The target was a bacterial recombinase.

Target sequence: MMPYEEFEKRSEEIRAENKVLLEGFEKWLLATGLKEKTIKKHVQNVDFYINDYLLYDDCTHAKDGVPLLNGFFNWFFPRKAMWSSKASTKETVASLKKFYKCLAEAGIVGAADYQFLLSEIKHEMPEWLENYSDECRW

Starting nanobody, numbered sequentially along the chain: QVQLQESGGGLVQPGGSLRLSCAASGSSISYATVGWYRQAPGKQREPVAISWSSGFTDYAEPVKGRFTISRDNAQNKVYLQMNSLKPEDTAVYYCWLRRSRPKFVSWGQGTQVTVSS

The two are predicted to dock like this:
């Protein structure tokens, strides 16, 4: 079990690393021709995932976040994001796909990591969206 | 506190087989995503096989058709059957577990697999 002071120090180190990754991601998005408002939205969505979620009660690097989308979309996002909805889920999924593609092109994650990200989304996203289907609840 | 203990690694000739086992304690694997990662010297740790909490399984391309992940929820164990082993499969193999609720990630200490002619 990690002492609180060690947890805080490691979290601060990872936040600094994440800042660099987000700056690189922003530049990568600019090269794709997206508008500034769209780029800011993608960066904000990824920032929430890698900082608020991956550092919630643990110290997980962004590159290790690929197998963790299910916990985010089934548990964390519905409970911790007041703006969560079907629409914002779809938007955040799109942002994470772009982010991990960026990391894969940079060699920070492997081809298998990106493959597994796409597979997780394909097979589990219908369940994630059902979190917001009030019409199916009594 | 979750602990993961790998076993079954060792030295094997090309074309041979090994079965890795991972015993979990401190948490049930029934509602977890479990899997195997590996790290070769000088390379980044990479996923090999994952059994998602949804029941779906994935394999990295270099091991498809040769490796099979399985679970025994009653014994709280995860397995990796590795057939037709190649020198490229030489690595430390890590058992890995993630639960959705609460958010929670555990790694084993790793078991060495060496495939040499």
């Amino acid at each position: 079990m990690m002492p609180y002071e060690e947890f805080e120090k490691r979290s601060e180190e990872i936040r600094a690393e994440n800042k660099v990754l987000l700056e690189g991601f922003e530049k990568w998005l600019l090269a794709t021709g997206l508008k500034e408002k769209t780029i800011k939205k993608h960066v904000q969505n990824v920032d929430f995932y890698i900082n608020d979620y991956l550092l919630y009660d643990d110290c997980t690097h962004a590159k290790d976040g690929v197998p963790l989308l299910n916990g985010f979309f089934n548990w964390f996002f519905p409970r911790k994001a007041m703006w969560s909805s079907k629409a914002s889920t779809k938007e955040t999924v799109a942002s994470l796909k772009k982010f991990y593609k960026c990391l894969a092109e940079a060699g920070i994650v492997g081809a298998a990591d990106y493959q597994f990200l796409l597979s997780e989304i394909k097979h589990e996203m219908p369940e994630w969206l059902e979190n917001y289907s009030d019409e199916c609840r009594w | 506190q979750v602990q993961l203990q790998e076993s079954g690694g060792g030295l094997v000739q090309p074309g041979g087989s090994l079965r890795l086992s991972c015993a979990a304690s401190g948490s049930s694997i029934s509602y977890a995503t479990v899997g195997w990662y590996r790290q070769a010297p000088g390379k980044q740790r990479e996923p090999v096989a994952i059994s998602w909490s949804s029941g779906f399984t994935d394999y990295a391309e270099p091991v498809k058709g040769r490796f099979t992940i399985s679970r025994d929820n009653a014994q709280n164990k995860v397995y990796l059957q590795m057939n037709s082993l190649k020198p490229e499969d030489t690595a430390v193999y890590y058992c890995w577990l993630r639960r959705s609720r609460p958010k929670f990630v555990s790694w084993g200490q790793g078991t060495q697999v060496t495939v040499s002619s």

All the structures and binding effects described here were inferred by computation, and none was observed in an experiment.

The first design swapped F to H at position 56, in the nanobody's CDR2. With this swap, predicted binding to the target appeared diminished. F56 had rested against H123, on a target helix, and with histidine in its place the complex could no longer be modelled with confidence. That left no new contacts to inspect, but the smaller, more polar ring may have made a poorer partner for the target's H123. The starting sequence remained the working design.

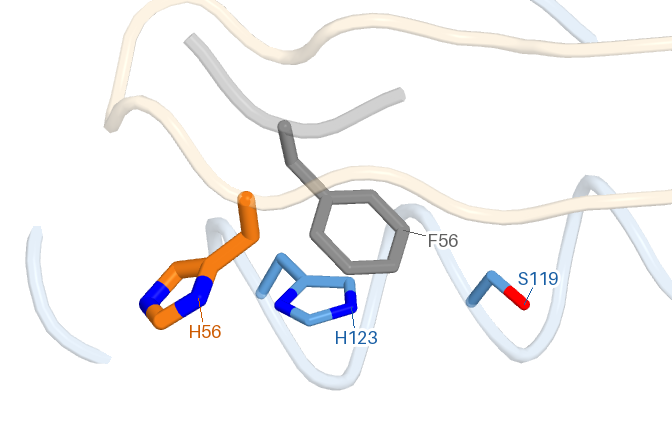
F to H at position 56 beside target S119 and H123, with the old side chain in gray, the new one in orange and the target's residues in blue. In every panel, a dashed line is a polar contact in that particular model; the text follows the consensus of the predictions, so the two can differ.

Grafting W to Y at position 52, also in CDR2, onto the working design greatly loosened its predicted grip. The tryptophan had lain against E120 of the same target helix, and the tyrosine variant gave no dependable model of the complex. Tyrosine is still aromatic but has less surface than an indole, so the breadth of the ring probably mattered. W52 stayed.

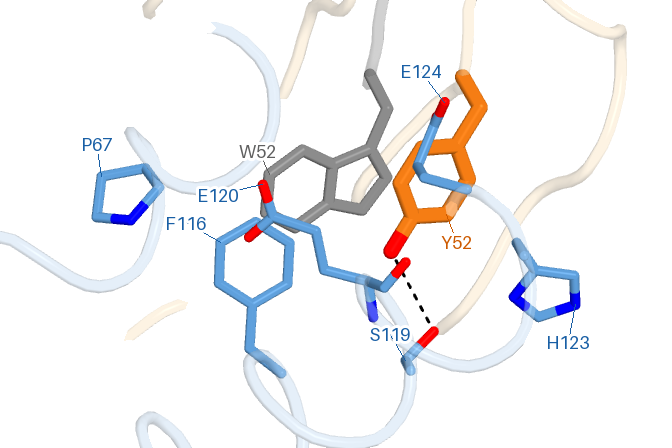
W to Y at position 52, with target residues including F116, E120, H123 and E124.

Next came V to L at position 105, in CDR3, and this variant and the working design were predicted to bind about equally. Valine had touched the target's L68, and leucine did the same. Either aliphatic side chain seemed able to supply this hydrophobic contact, with no evident return on the extra carbon, and the valine was kept.

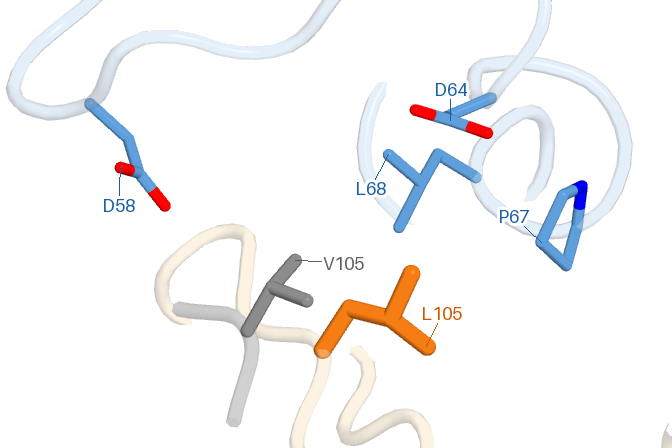
V to L at position 105, near target P67 and L68.

A design with W to F at position 96, in CDR3, was then compared with the working design, and its predicted binding was judged far worse. W96 had sat against the target's P67, a familiar pairing of an aromatic face with a proline ring. With phenylalanine, the nanobody could not be placed reliably on the target. The smaller ring may have failed to reach the proline or to support the surrounding loop, though there was no trustworthy structure to tell which. The swap was dropped.

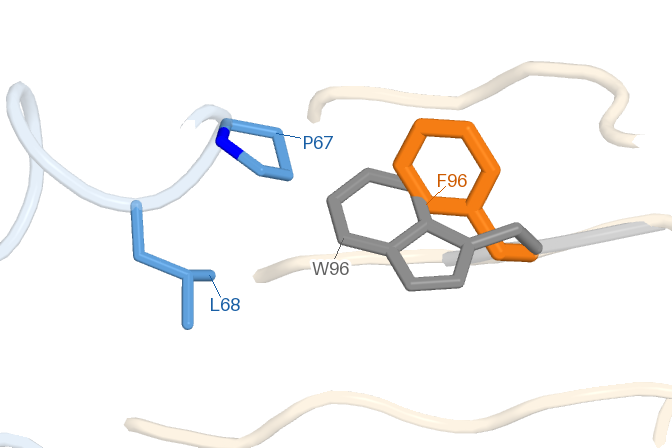
W to F at position 96, with the variant laid onto the earlier design's pose near target P67 and L68.

The predicted effect of D to W at position 58, in CDR2, was a large improvement in binding. The nanobody's aspartate had touched target F116 and hydrogen-bonded to S119. Tryptophan gave up that bond in this model but spread across A112, Q115, F116 and S119, along one face of the helix. Nearby, the nanobody's W52 gained contact with target F116 and E124, including a hydrogen bond to the latter, while its V105 lost touch with target L68.

The likely explanation was that this fairly hydrophobic patch suited a broad ring much better than a carboxylate, which is costly to strip of water. This variant became the working design.

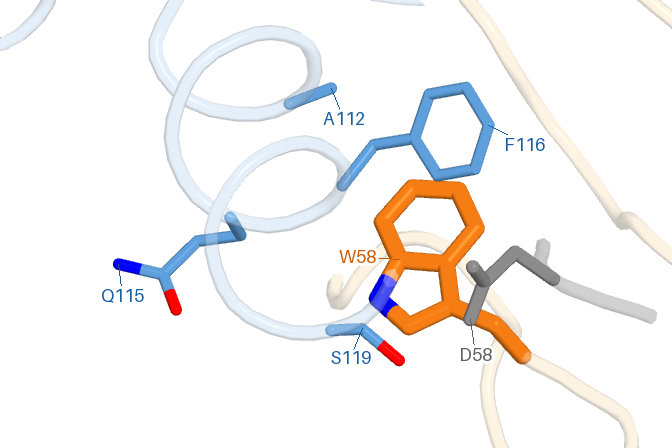
D to W at position 58, with target A112, Q115, F116 and S119.

With S to L at position 100, in CDR3, modelled binding appeared weaker. By this stage the serine only grazed the target's N70 and G71, and leucine made no consistent contact at all. A greasy side chain apparently found nothing to bury itself against here, and the serine may have been helping to shape the loop. It was retained.

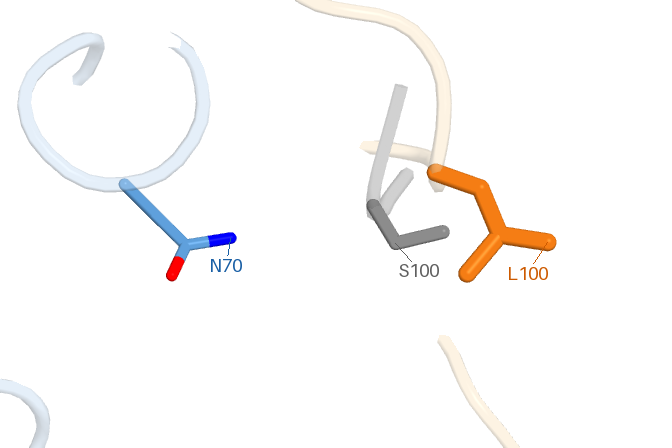
S to L at position 100, near target N70.

Introducing T to N at position 33, in CDR1, loosened the working design's predicted grip. Threonine had made no lasting contact with the target, whereas asparagine just brushed target E124, and the nanobody's V105 returned to target L68. These small gains did not explain the decline. The branched threonine may have been better at supporting the nanobody's own structure, and it stayed.

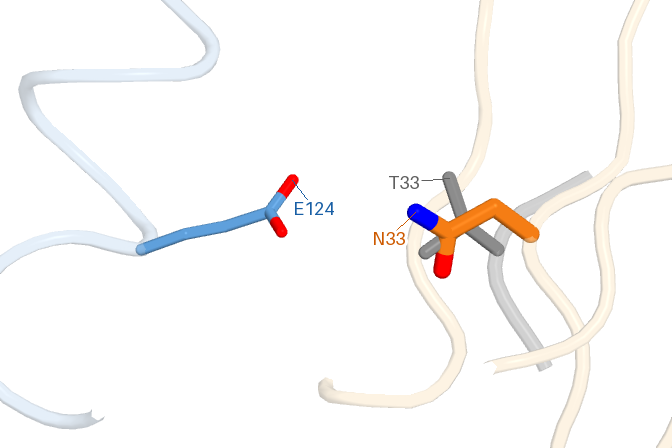
T to N at position 33, near target E124.

W to Y at position 52 was then tried with W58 in place, and the variant was predicted to bind far more weakly than the working design. W52 had been covering target F116, E120 and E124, with a hydrogen bond to E124. Tyrosine instead hydrogen-bonded to S119 and E120 and lay against E120 and H123. Elsewhere, the nanobody's W96 reached target F116 and its R98 reached target N70.

The tyrosine thus had plenty of partners, but it had let go of F116 and E124. Both attempts at this position suggested that the larger indole fitted the helix in a way that new hydrogen bonds could not replace. W52 was kept again.

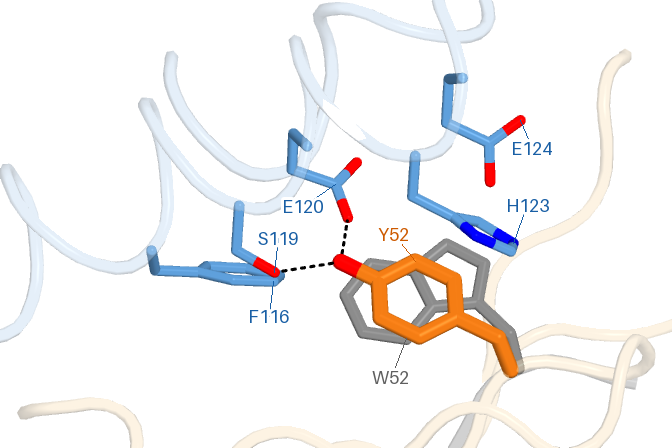
W to Y at position 52, with target F116, S119, E120, H123 and E124.

Set against the working design, a variant with F to T at position 104, in CDR3, was judged worse in predicted binding. Neither residue engaged the target consistently, so the contacts offered no explanation. The phenylalanine might have braced CDR3 from within the nanobody, and it was left in place.

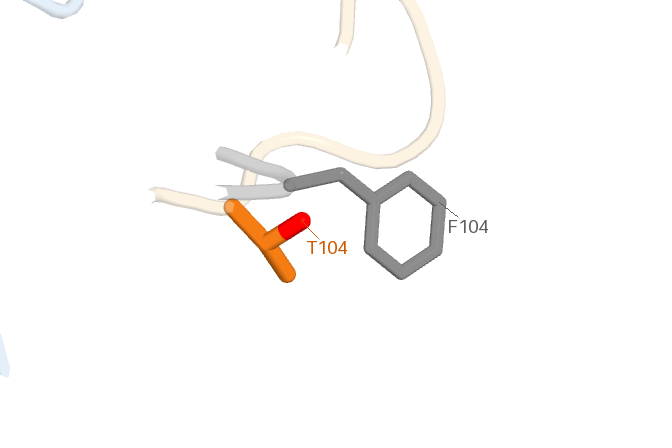
F to T at position 104, with no target residue close enough to be drawn.

The effect of P to W at position 102, in CDR3, was roughly neutral for computed binding. Proline had nestled against the target's W75. The tryptophan lost that contact and only skimmed target G71, while the backbone of the nanobody's S100 gained a hydrogen bond to target N70. The loss and the gain may have offset each other, and the working design kept its proline.

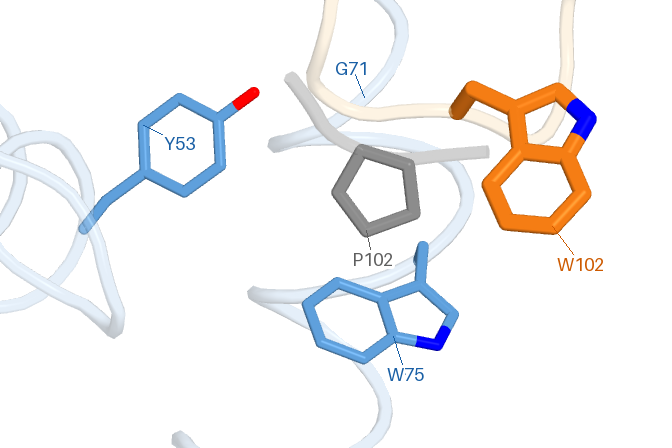
P to W at position 102, with target Y53, G71 and W75.

With P to M at position 102, predicted binding appeared essentially unaffected. Methionine made only glancing contact with target G71 and W75, in place of the proline's firmer seat on W75. Its neighbors did more: the nanobody's R98 touched target N70, and its R101 formed a backbone hydrogen bond to N70 and leaned on N74. The loop seemed able to adjust around a bulkier residue without profiting from it, so the swap was not carried forward.

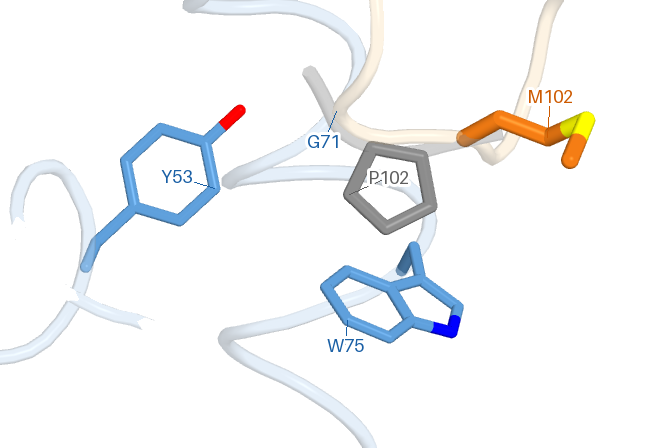
P to M at position 102, with target Y53, G71 and W75.

Putting S to L at position 54, in CDR2, into the working design slackened its predicted hold on the target. Neither side chain had a persistent target contact in this comparison, so the cause was unclear. Leucine may simply have left hydrophobic surface exposed on a loop that was comfortable with a small polar residue. The serine stayed.

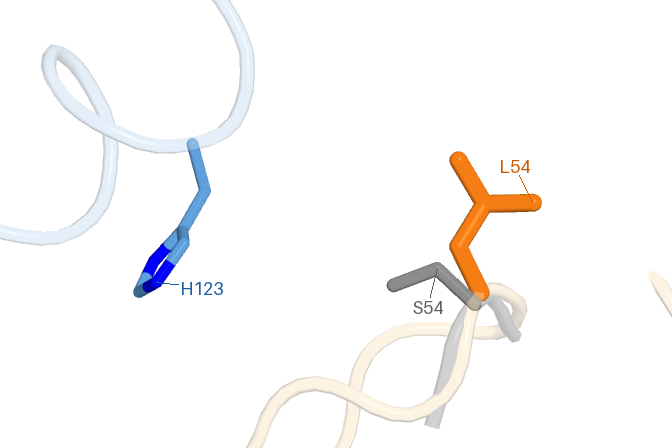
S to L at position 54, near target H123.

As for K to G at position 103, in CDR3, the variant was expected to bind less tightly than the working design. The lysine had lain along target Y53 and hydrogen-bonded to the backbone of the target's Y53, L54, Y56 and D58, where a helix runs out into a loop. Backbone carbonyls at such a spot are natural partners for a lysine's positive tip.

Glycine could offer none of this and only brushed target L68 and G71. The nanobody's R98 and V105 picked up contacts with target N70 and L68, respectively, but these apparently did not make up for the lost anchor. K103 was retained.

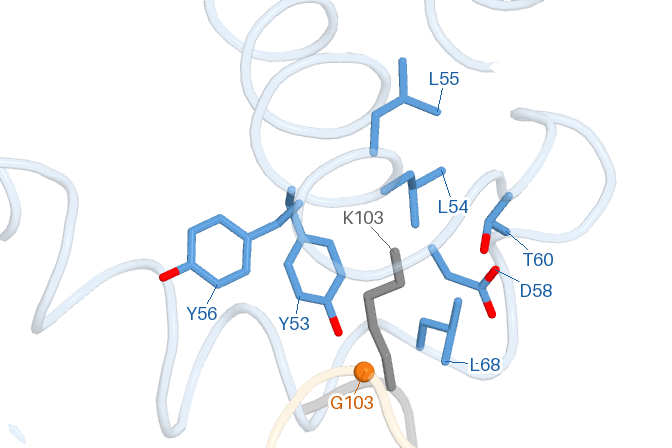
K to G at position 103, with target residues including Y53, L54, Y56 and D58.

A design carrying R to G at position 101, in CDR3, was weighed against the working design, and its predicted binding came out better. The arginine had been only marginally in contact with target W75, and glycine was similarly light on G71 and W75. The more telling change lay along the loop, where the backbone of the nanobody's K103 gained a hydrogen bond to target Y53. Glycine allows backbone angles that other residues resist, so it plausibly let CDR3 settle closer while giving up a long side chain that had been doing little. This became the working design, now carrying W58 and G101.

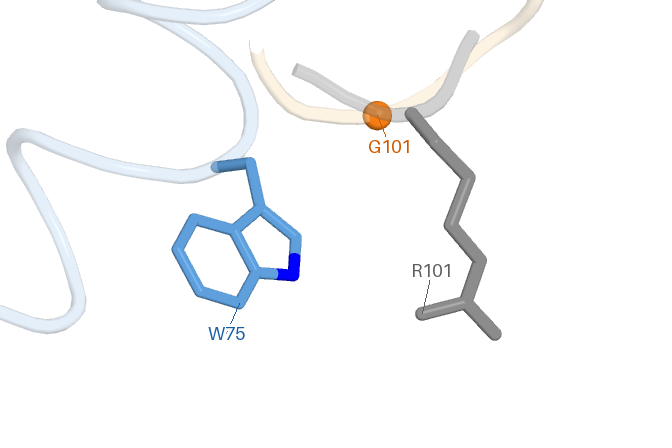
R to G at position 101, near target W75.

The predicted effect of S to G at position 100 was a reduction in binding. Neither residue held a steady contact with the target, but the nanobody's K103 lost its hydrogen bond to the backbone of target D58. A glycine next to G101 may have made the loop too slack. Since leucine had also fared worse here, serine's small polar side chain seemed to suit the loop's shape, and it was kept.

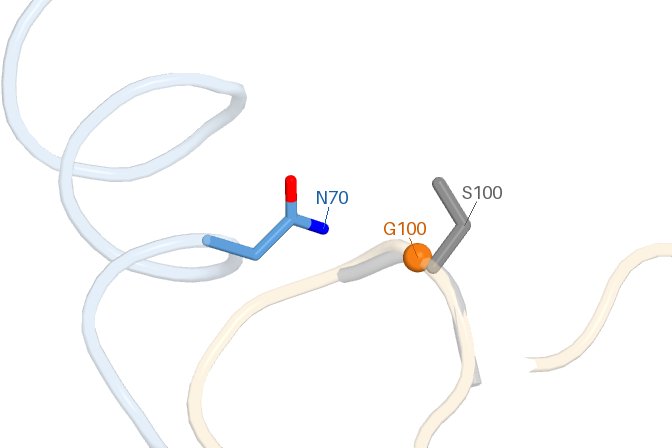
S to G at position 100, near target N70.

In the presence of P to G at position 102, computed binding appeared reduced. The proline's contact with target W75 gave way to faint touches on Y53 and G71. The nanobody's K103 also lost both its backbone hydrogen bond to target Y53 and its bond to the backbone of target D58. Tryptophan and methionine had been tolerated at 102, albeit before G101 was introduced, so proline itself was probably not essential. More likely, adjacent glycines left the loop too mobile to position the lysine. P102 stayed.

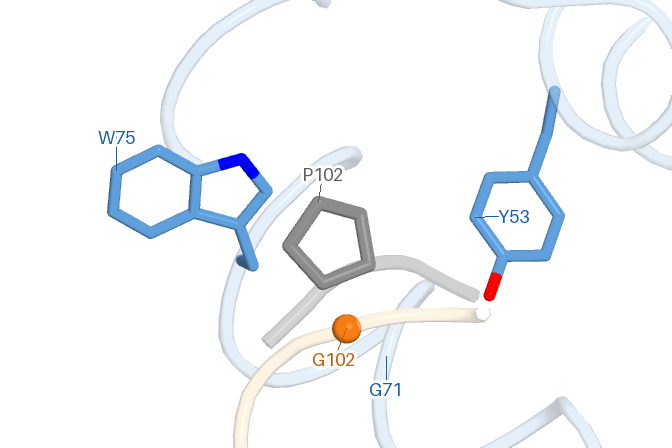
P to G at position 102, with target Y53, G71 and W75.

Grafting T to N at position 33 onto the working design, now with G101, weakened its predicted grip. As before, asparagine just reached target E124 where threonine had made no regular contact, and this time the nanobody's W58 slipped off target A112. That loss might have contributed, but it had not appeared in the earlier attempt, so a structural role for threonine fitted both results better. The swap was rejected.

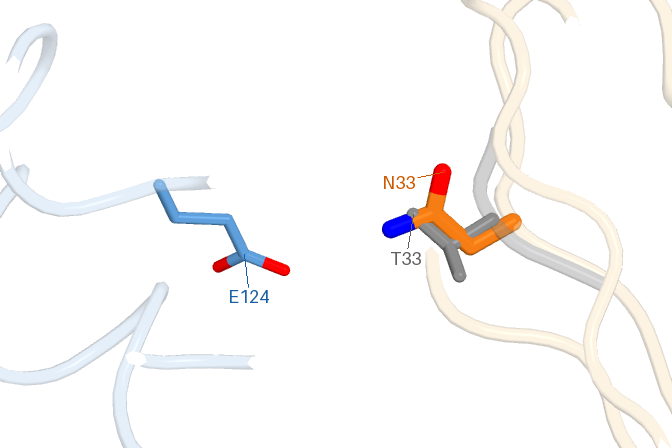
T to N at position 33, near target E124.

The best design overall combined D to W at position 58 with R to G at position 101. It was predicted to bind far better than the starting nanobody, and its interface was modelled with confidence.

Final sequence: QVQLQESGGGLVQPGGSLRLSCAASGSSISYATVGWYRQAPGKQREPVAISWSSGFTWYAEPVKGRFTISRDNAQNKVYLQMNSLKPEDTAVYYCWLRRSGPKFVSWGQGTQVTVSS

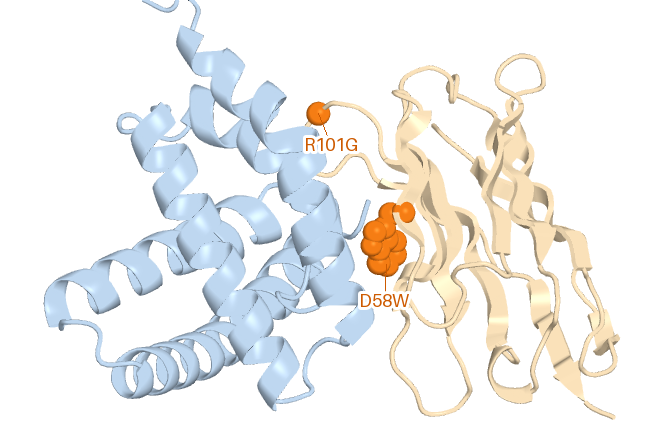
The whole final complex, with the target in pale blue, the nanobody in pale orange and the side chains that differ from the start as orange spheres.

Above all, the predictions favored broad aromatic side chains along the target helix running from A112 to E124. The nanobody's W58 covered A112, Q115, F116 and S119, and hydrogen-bonded to S119 in the final model. Its W52 spanned F116 to E124, while its F56 and a hydrogen bond from its S54 engaged target H123. Other nanobody residues contributed but were never varied: P47 and I50 touched target F116, Q44 bonded to the backbone of target G107 and I108, and R98 bonded to the backbone of target P67 and formed salt bridges with E120 and E124.

In CDR3, the predictions favored tryptophan at 96 against target P67, valine or leucine at 105 against target L68, and lysine at 103 to meet the target's backbone from Y53 to D58. The loop did best with glycine at 101, flanked by serine at 100 and a residue such as proline at 102, which met target W75. They disfavored smaller rings at 52, 56 and 96, leucine at 54 and 100, and glycine at 100, 102 or 103. They also favored keeping T33 and F104, even though neither had a steady contact with the target.